# A minibinder against a Gordonia peroxiredoxin

The binder covered a surface of the thioredoxin-dependent peroxiredoxin from Gordonia sp. made up of a loop leading into a helix, one face of a neighbouring helix, and a separate loop farther along the chain. It was a 91-residue minibinder that met this surface with two helices.

Target sequence: MLKTGDTAPDFTLPDQDGNPVTLSSVLAEGPAVLFFYPAALTPGCTKEACHFRDIVGEFTAAGARVLGISADDVTKQKTFDKTFSLGYPLLSDADKSVARQYGVSRRIGILPNQRATFAIGADGVIVAAVHSEINMNVHADAALKALAKS

Starting binder: SLKEELLEELEELDKYLAELIKVLKVNQKFWAWMIKEHKKKRKKTKDKEEIEEHSRAIIVLAKEIKESEKAIIKAKALRRKVRALIAKLKQ

Predicted structure:
Amino acid sequence: MLKTGDTAPDFTLPDQDGNPVTLSSVLAEGPAVLFFYPAALTPGCTKEACHFRDIVGEFTAAGARVLGISADDVTKQKTFDKTFSLGYPLLSDADKSVARQYGVSRRIGILPNQRATFAIGADGVIVAAVHSEINMNVHADAALKALAKS
Amino acid sequence: SLKEELLEELEELDKYLAELIKVLKVNQKFWAWMIKEHKKKRKKTKDKEEIEEHSRAIIVLAKEIKESEKAIIKAKALRRKVRALIAKLKQ
Repeated sequence: MLKTGDTAPDFTLPDQDGNPVTLSSVLAEGPAVLFFYPAALTPGCTKEACHFRDIVGEFTAAGARVLGISADDVTKQKTFDKTFSLGYPLLSDADKSVARQYGVSRRIGILPNQRATFAIGADGVIVAAVHSEINMNVHADAALKALAKS
Repeated sequence: SLKEELLEELEELDKYLAELIKVLKVNQKFWAWMIKEHKKKRKKTKDKEEIEEHSRAIIVLAKEIKESEKAIIKAKALRRKVRALIAKLKQ
């Protein structure tokens, strides 16, 4: 799993509307928070994604964008967004290629990705890496704290 | 020994499959609840685009329930094989 000080791998993935999102283009406008969740439309992922939604204004005030990412297809990501009014990009990494680059995939490929969050400075350097399968609020809270310090 | 290592791996796999089945069943209840909520909201609106969005969400959620049922069946079948191997190795 990538850690603080590592360079965040670049990627281009479709969001829930099918539009391409490129990490380096996002970072040209400011820092980003990239949170990996195992599966859209599940109770734990919903709690985590809704907490990011509830404090998204604090990320915006810090100049940062929030990006969710999972192996779910564009249709499931769209349903997830609309059902819970998430309102930020949910990226579809269907072949788990980006999850592997970030070290959040599991060895057995049919298993869901690990739950991890990366706060990424505008220079592309990871300033916080959070891994917790059970504390759904720590992901957003720790990422925001790390971005406030940089 | 190799036998003890294989037993440990098989017992870990059995424990993992039990947890997977439990999680899938919890997800099915959550998806069934979401379907009910989408049906309520669909009834309350006359906006054709909103009606279509709720209908698509219901289809997606029903597919998730169906696919998770297949996954539960496969996980249970695998657990039976793993448990039989564990029992054979302990003889």

At the start, binder helix 1 ran from the target's Leu111, across the patch around Leu41, to Thr83 and Phe84. Helix 2 rested against the target's Lys76 and Thr79.

Every structure and effect on binding described here came from computation, not experiment. Each trial changed the best design so far, called the incumbent, and was compared with it.

## The loop from Arg106 to Pro112

Trial 1. The predicted binding call for Y16E was a large gain. On binder helix 1, Tyr16 had only packed against the target's Leu111. Glu16 kept that contact and formed salt bridges with the target's Arg106 and Arg107, so charge pairing probably drove the gain. The binder's Leu13 and Leu20 also settled onto the same loop, although its Phe30 lost touch with the target's Thr46. This variant became the incumbent.

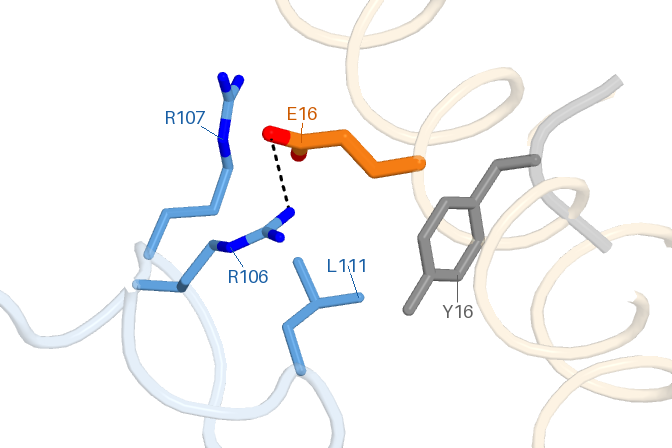
Y16E beside the target's Arg106, Arg107 and Leu111, with the old side chain in gray, the new one in orange and target residues in blue. Throughout, dashed lines are the polar contacts of just the one model drawn; the description keeps to bonds found in a majority of the models.

Trial 2. With L20F in place, modelled binding was about the same as for the incumbent. One helical turn beyond Glu16, the binder's Phe20 covered the target's Ile110, Leu111 and Pro112 just as leucine had. The larger ring found no new partner, and Leu20 stayed.

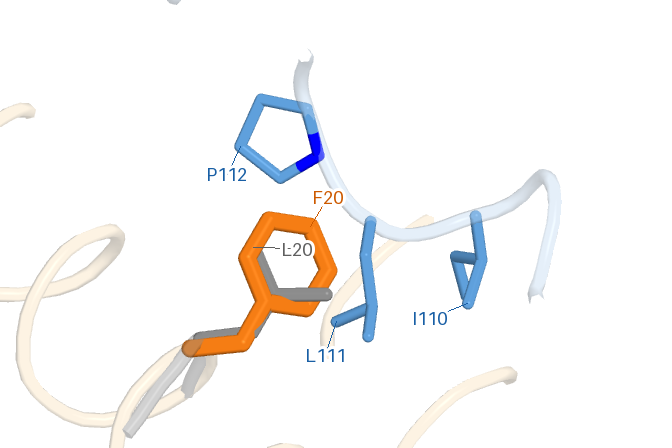
L20F with the target's Ile110, Leu111 and Pro112.

## Helix 1 between Leu41 and Leu111

Trial 3. The E12D + N27F + F30L substitutions sharply reduced predicted affinity. In binder helix 1, Glu12 had lain against the target's Arg107, Asn27 against Thr42, and Phe30 against Leu41, Thr42 and Pro43. The variant could not be placed reliably on the target, so no single change could be blamed. It was discarded.

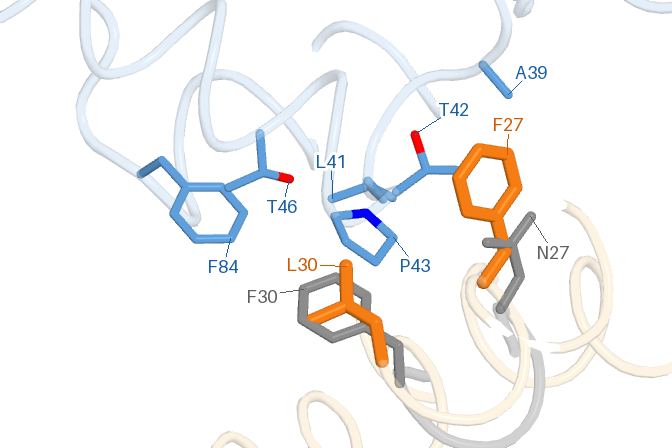
F30L and N27F near the target's Leu41, Thr42, Pro43, Thr46 and Phe84.

Trial 4. The computed call for E16R + E64G + A75V was a large loss, and the incumbent stood. Binder Glu16 had paired with the target's arginines, while on helix 2 Glu64 had paired with the target's Lys76 and Ala75 had grazed Ile110. No dependable complex emerged. Removing both acids, and setting an arginine opposite arginines, plausibly undid the charge matching.

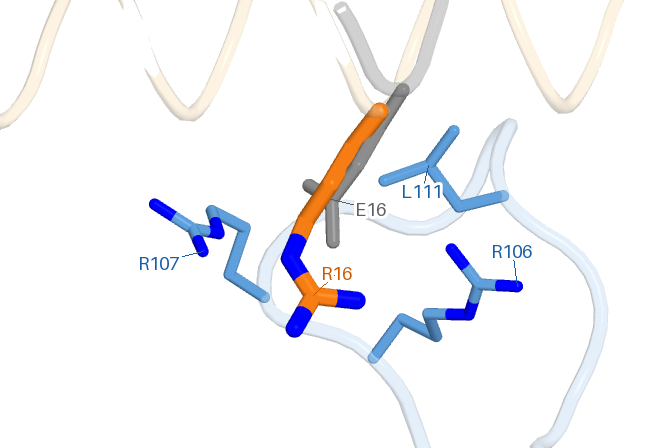
E16R near the target's Arg106, Arg107 and Leu111, with the variant laid onto the earlier design's pose.

Trial 5. With L20R in place, predicted binding was weaker than for the incumbent. The binder's Arg20 still packed against the target's Leu111 and Pro112, but traded packing on Ile110 for a hydrogen bond to its backbone. A positive charge may have been unwelcome on a loop already carrying arginines. Leucine was retained.

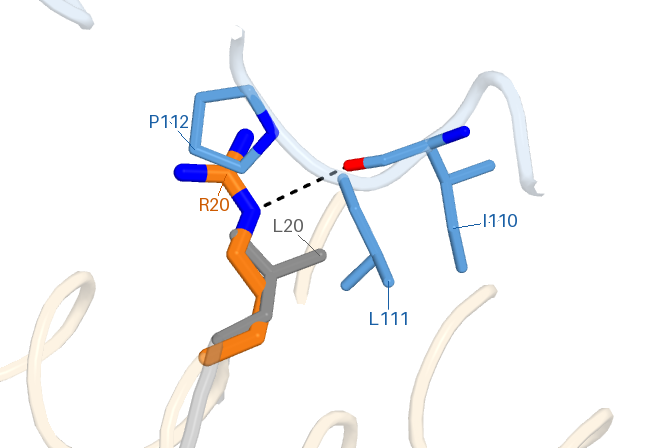
L20R with the target's Ile110, Leu111 and Pro112.

Trial 6. Together, E16R + L20E + N27R greatly reduced modelled affinity and were dropped. Binder Arg27 touched the target's Thr42 as asparagine had, but Arg16 and Glu20 held no lasting contact, and Leu13 left the target's Ile108. Added packing by the binder's Phe30 and Met34 apparently could not offset the release of the arginine-bearing loop.

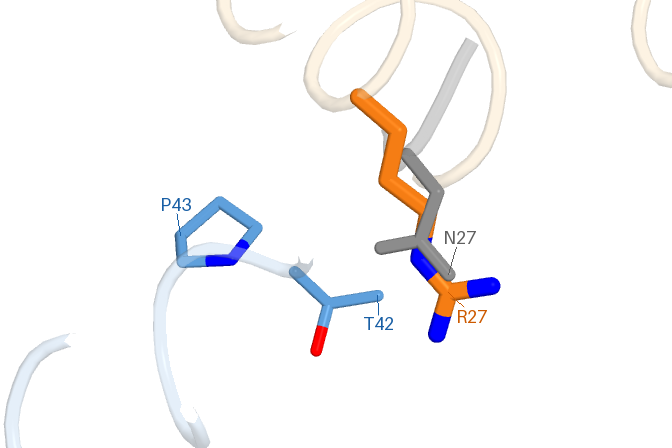
N27R beside the target's Thr42 and Pro43.

## The Lys82 helix and the patches on either side

Trial 7. The predicted call for E53K was a loss, so Glu53 stayed. At this helix 2 position of the binder, both glutamate and lysine only brushed the target's Lys82. The swap nevertheless brought like charges near each other, a possible cause, and the binder's His38 lost its hydrogen bond to the target's Thr83.

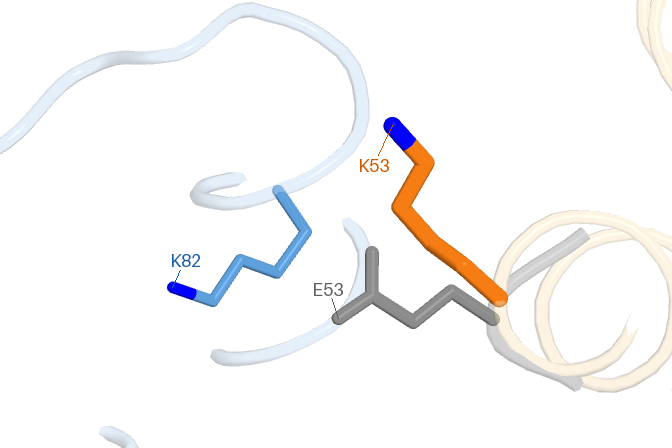
E53K near the target's Lys82.

Trial 8. With F30L alone in place, computed binding was far weaker than for the incumbent, which stood. The binder's Phe30 had covered the target's Leu41, Thr42 and Pro43, and with leucine no trustworthy binding position was found. Leucine is also nonpolar, so the patch seemed to need a broad aromatic ring. This change could by itself have accounted for trial 3.

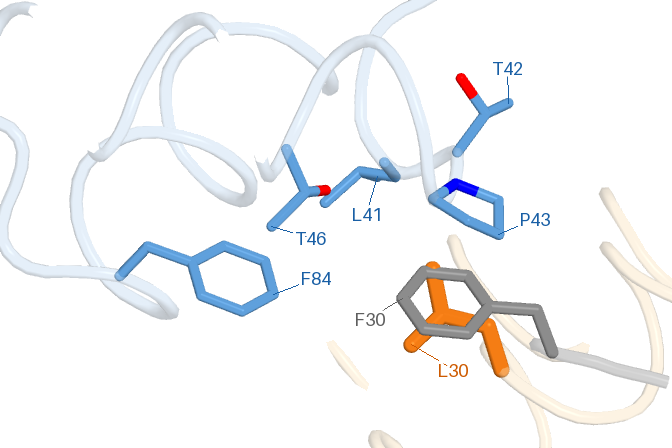
F30L with the target's Leu41, Thr42, Pro43, Thr46 and Phe84.

Trial 9. The K74L substitution was neutral for predicted affinity and was not kept. On binder helix 2, Leu74 leaned on the target's Ile110 as Lys74 had. The hydrocarbon stem of lysine presumably already supplied what this contact needed.

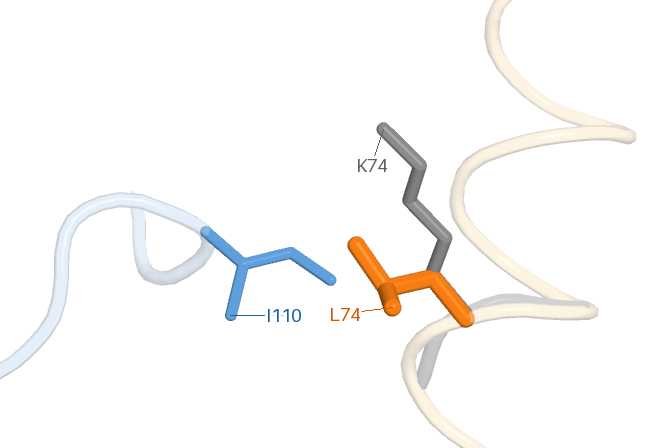
K74L beside the target's Ile110.

Trial 10. The modelled call for F30W + A57L + E64D was a gain. The binder's Trp30 kept the contacts of phenylalanine and also reached the target's Thr46 and Phe84. On helix 2, Ala57 had skimmed the target's Thr79 and Thr83, whereas Leu57 packed against Leu41. Asp64 preserved the salt bridge to the target's Lys76, with less packing than glutamate.

Elsewhere, binder Glu53 now paired with the target's Lys82, binder Arg56 came close to that same lysine, and binder His38 left Thr83. Fuller burial of the Leu41 patch was a likely benefit, though the changes were not tested separately. All three entered the incumbent.

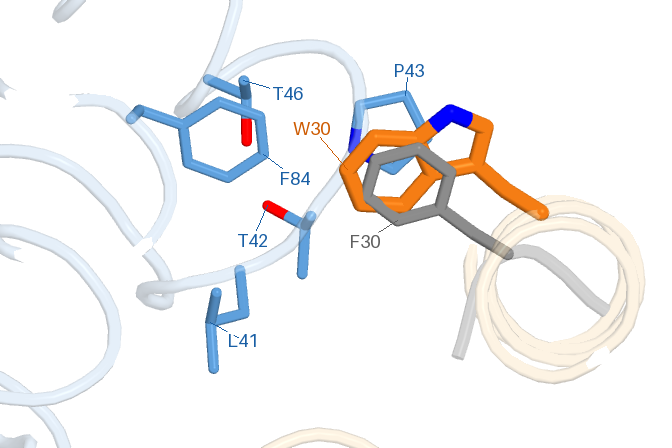
F30W with the target's Leu41, Thr42, Pro43, Thr46 and Phe84.

Trial 11. With L57Y + A71I + A75Q in place, binding was predicted to be far weaker, and the incumbent remained. On binder helix 2, Leu57 had packed against the target's Leu41, and both alanines had lightly touched Ile110. All three replacements were bulkier and may have crowded the interface, but there was no reliable complex to show this.

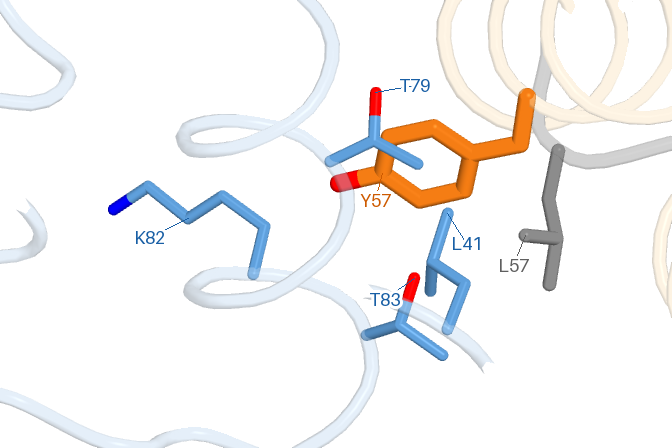
L57Y among the target's Leu41, Thr79, Lys82 and Thr83.

Trial 12. The E53D + R56H pair enhanced predicted affinity. On binder helix 2, Asp53 kept the salt bridge to the target's Lys82 and added packing against it. His56 replaced the arginine that had crowded this lysine with like charge, and it packed and hydrogen-bonded with the target's Thr79. Binder Glu49 also paired with Lys82. Better charge matching probably helped, and both changes were carried forward.

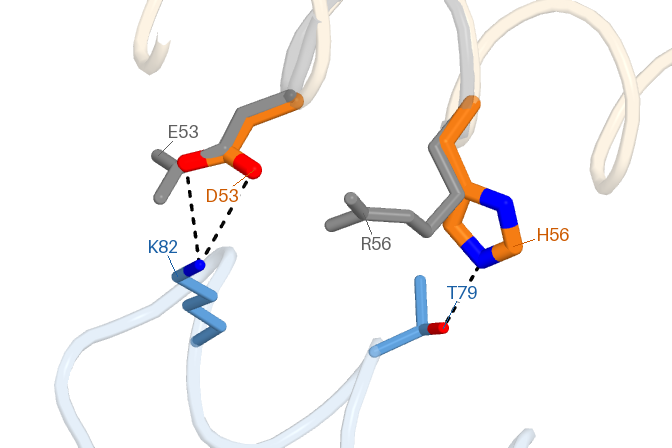
E53D and R56H with the target's Thr79 and Lys82.

## Contacts around Ile110, Thr42 and Lys82

Trial 13. The computed call for A71K was no change. On binder helix 2, Ala71 had scarcely reached the target's Ile110, while the longer lysine packed against it. The extra contact brought no evident benefit, and alanine stayed.

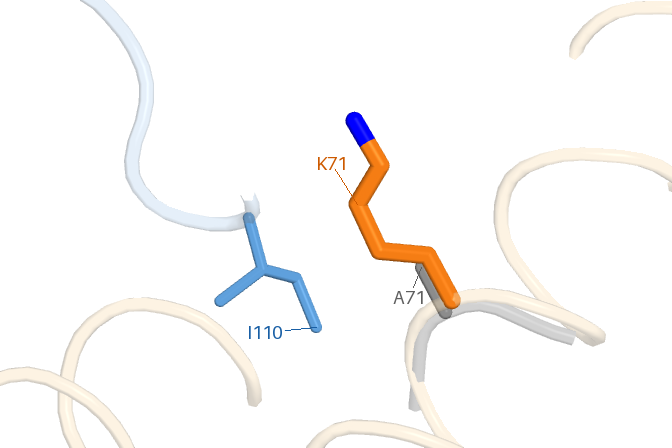
A71K beside the target's Ile110.

Trial 14. With N27P in place, modelled binding was far weaker than for the incumbent. Binder Pro27 kept asparagine's contact with the target's Thr42 and added Pro43. However, the binder's Glu16 lost the target's Arg106, and its Met34 lost Phe84. Proline cannot donate a backbone hydrogen bond and may have bent helix 1, disturbing contacts on both sides. It was discarded.

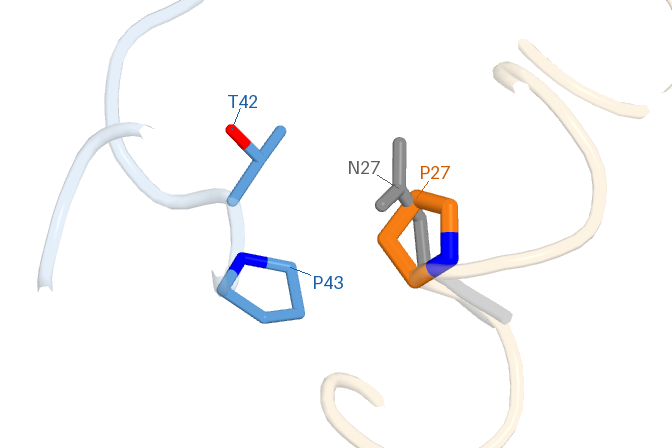
N27P with the target's Thr42 and Pro43.

Trial 15. The E49D + K74R substitutions on binder helix 2 were neutral for predicted affinity and were not adopted. The shorter Asp49 gave up glutamate's salt bridge to the target's Lys82, while Arg74, like the lysine by then, only grazed Ile110. The lost bridge seemed dispensable, perhaps because the binder still carried Asp53.

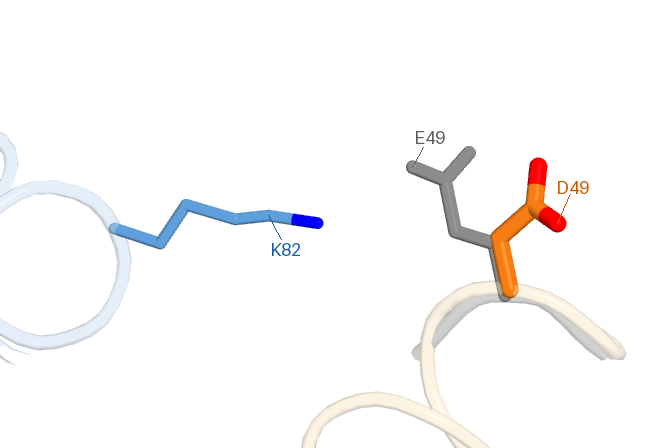
E49D near the target's Lys82.

Trial 16. The predicted call for L17A + H56D + D64P was a large loss, and the incumbent stood. None of the new binder residues held a stable contact. Position 17 on helix 1 lost its light touch on the target's Ile110 and Leu111, position 56 lost Thr79, and position 64 lost Lys76. Binder Glu16 and Leu20 also loosened from their loop. A proline within helix 2 was one suspect, but the causes could not be separated.

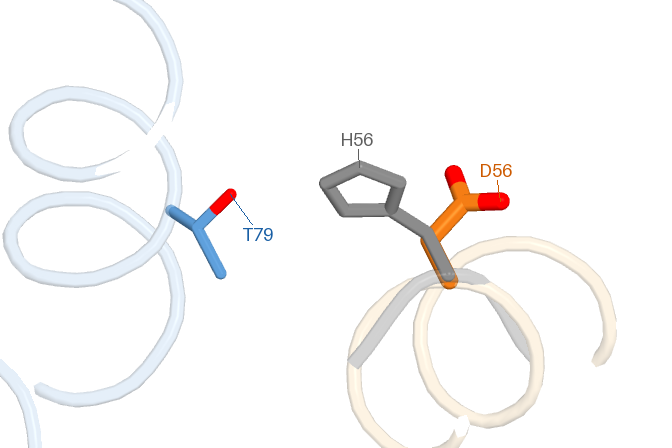
H56D near the target's Thr79.

Trial 17. With L17I + N27L in place on helix 1, computed binding was much weaker, and neither change was kept. Binder Ile17 lost leucine's slight contact with the target's Ile110 and Leu111. Leu27 extended asparagine's packing from the target's Thr42 to Pro43, but binder Trp30 lost Thr46 and Phe84. Either change might have shifted the helix and unseated the tryptophan.

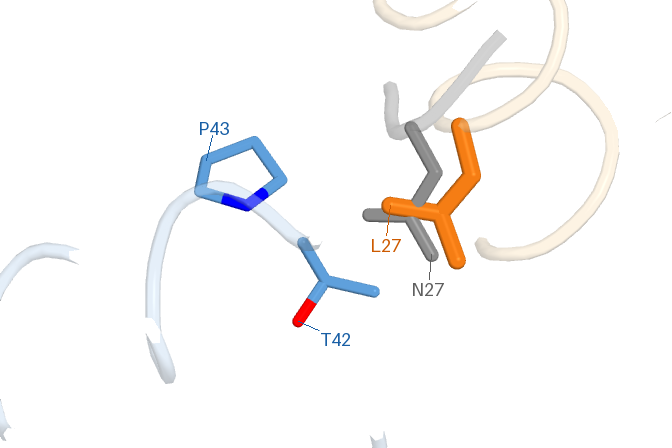
N27L with the target's Thr42 and Pro43.

Trial 18. The helix 1 changes E12V + L20H + N27S left predicted affinity about the same and were not adopted. Binder position 12 made no persistent contact before or after, and Ser27 only skimmed the target's Thr42 and Pro43. His20 traded packing on the target's Ile110 for a backbone hydrogen bond and kept Leu111 and Pro112, while binder Leu17 moved onto Ile110. Arg20 had done the same in trial 5, which suggested that its charge had been the problem.

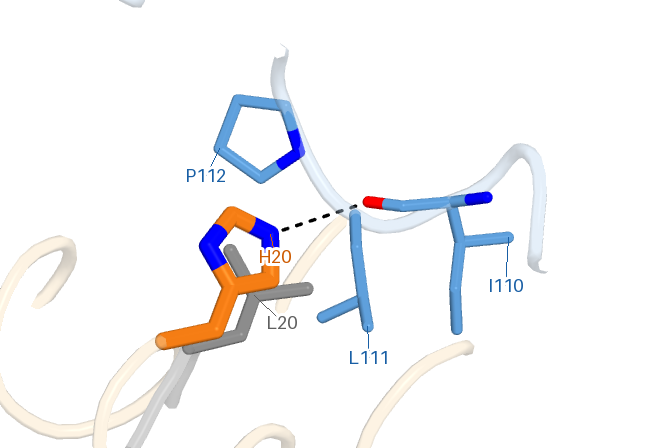
L20H with the target's Ile110, Leu111 and Pro112.

## What the target wants

The best design came from trial 12 and carried Y16E + F30W + E53D + R56H + A57L + E64D. It was predicted to bind far better than the start, with a confidently modelled interface.

Final binder: SLKEELLEELEELDKELAELIKVLKVNQKWWAWMIKEHKKKRKKTKDKEEIEDHSHLIIVLAKDIKESEKAIIKAKALRRKVRALIAKLKQ

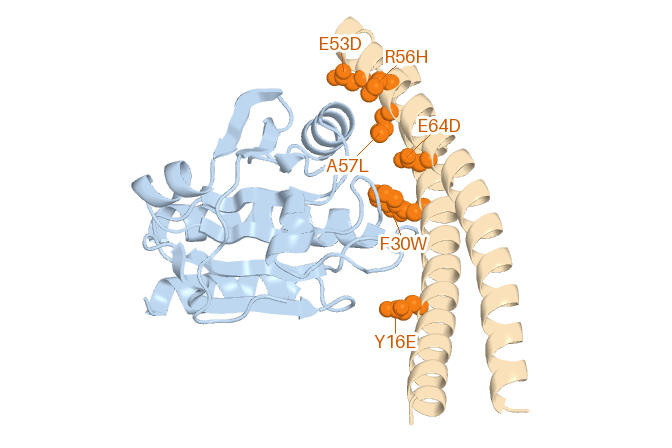
The final complex, with the target in pale blue, the binder in pale orange and the side chains that differ from the start as orange spheres.

The predictions favored a large aromatic at binder position 30, covering the target's Leu41, Thr42, Pro43, Thr46 and Phe84. Around it, binder Leu57 and Leu61 packed against Leu41, Trp31 hydrogen-bonded to that residue's backbone, and Met34 lay on Phe84.

They also favored acids opposite the target's basic residues. The clearest case was binder Glu16 against Arg106, and the best design also set Asp53 against Lys82 and Asp64 against Lys76, with His56 meeting Thr79. Binder position 20 suited a largely uncharged side chain over the target's Ile110 to Pro112, and position 27 was safest small and polar. The changes tried at 71 and 74 alone offered nothing.

The predictions argued against shrinking the ring at binder position 30 to leucine, placing positive charge at 20 or 53, and putting proline at 27. Less certainly, because they were tried only in combinations, they also disfavored arginine at 16, tyrosine at 57, proline at 64 and replacing Leu17.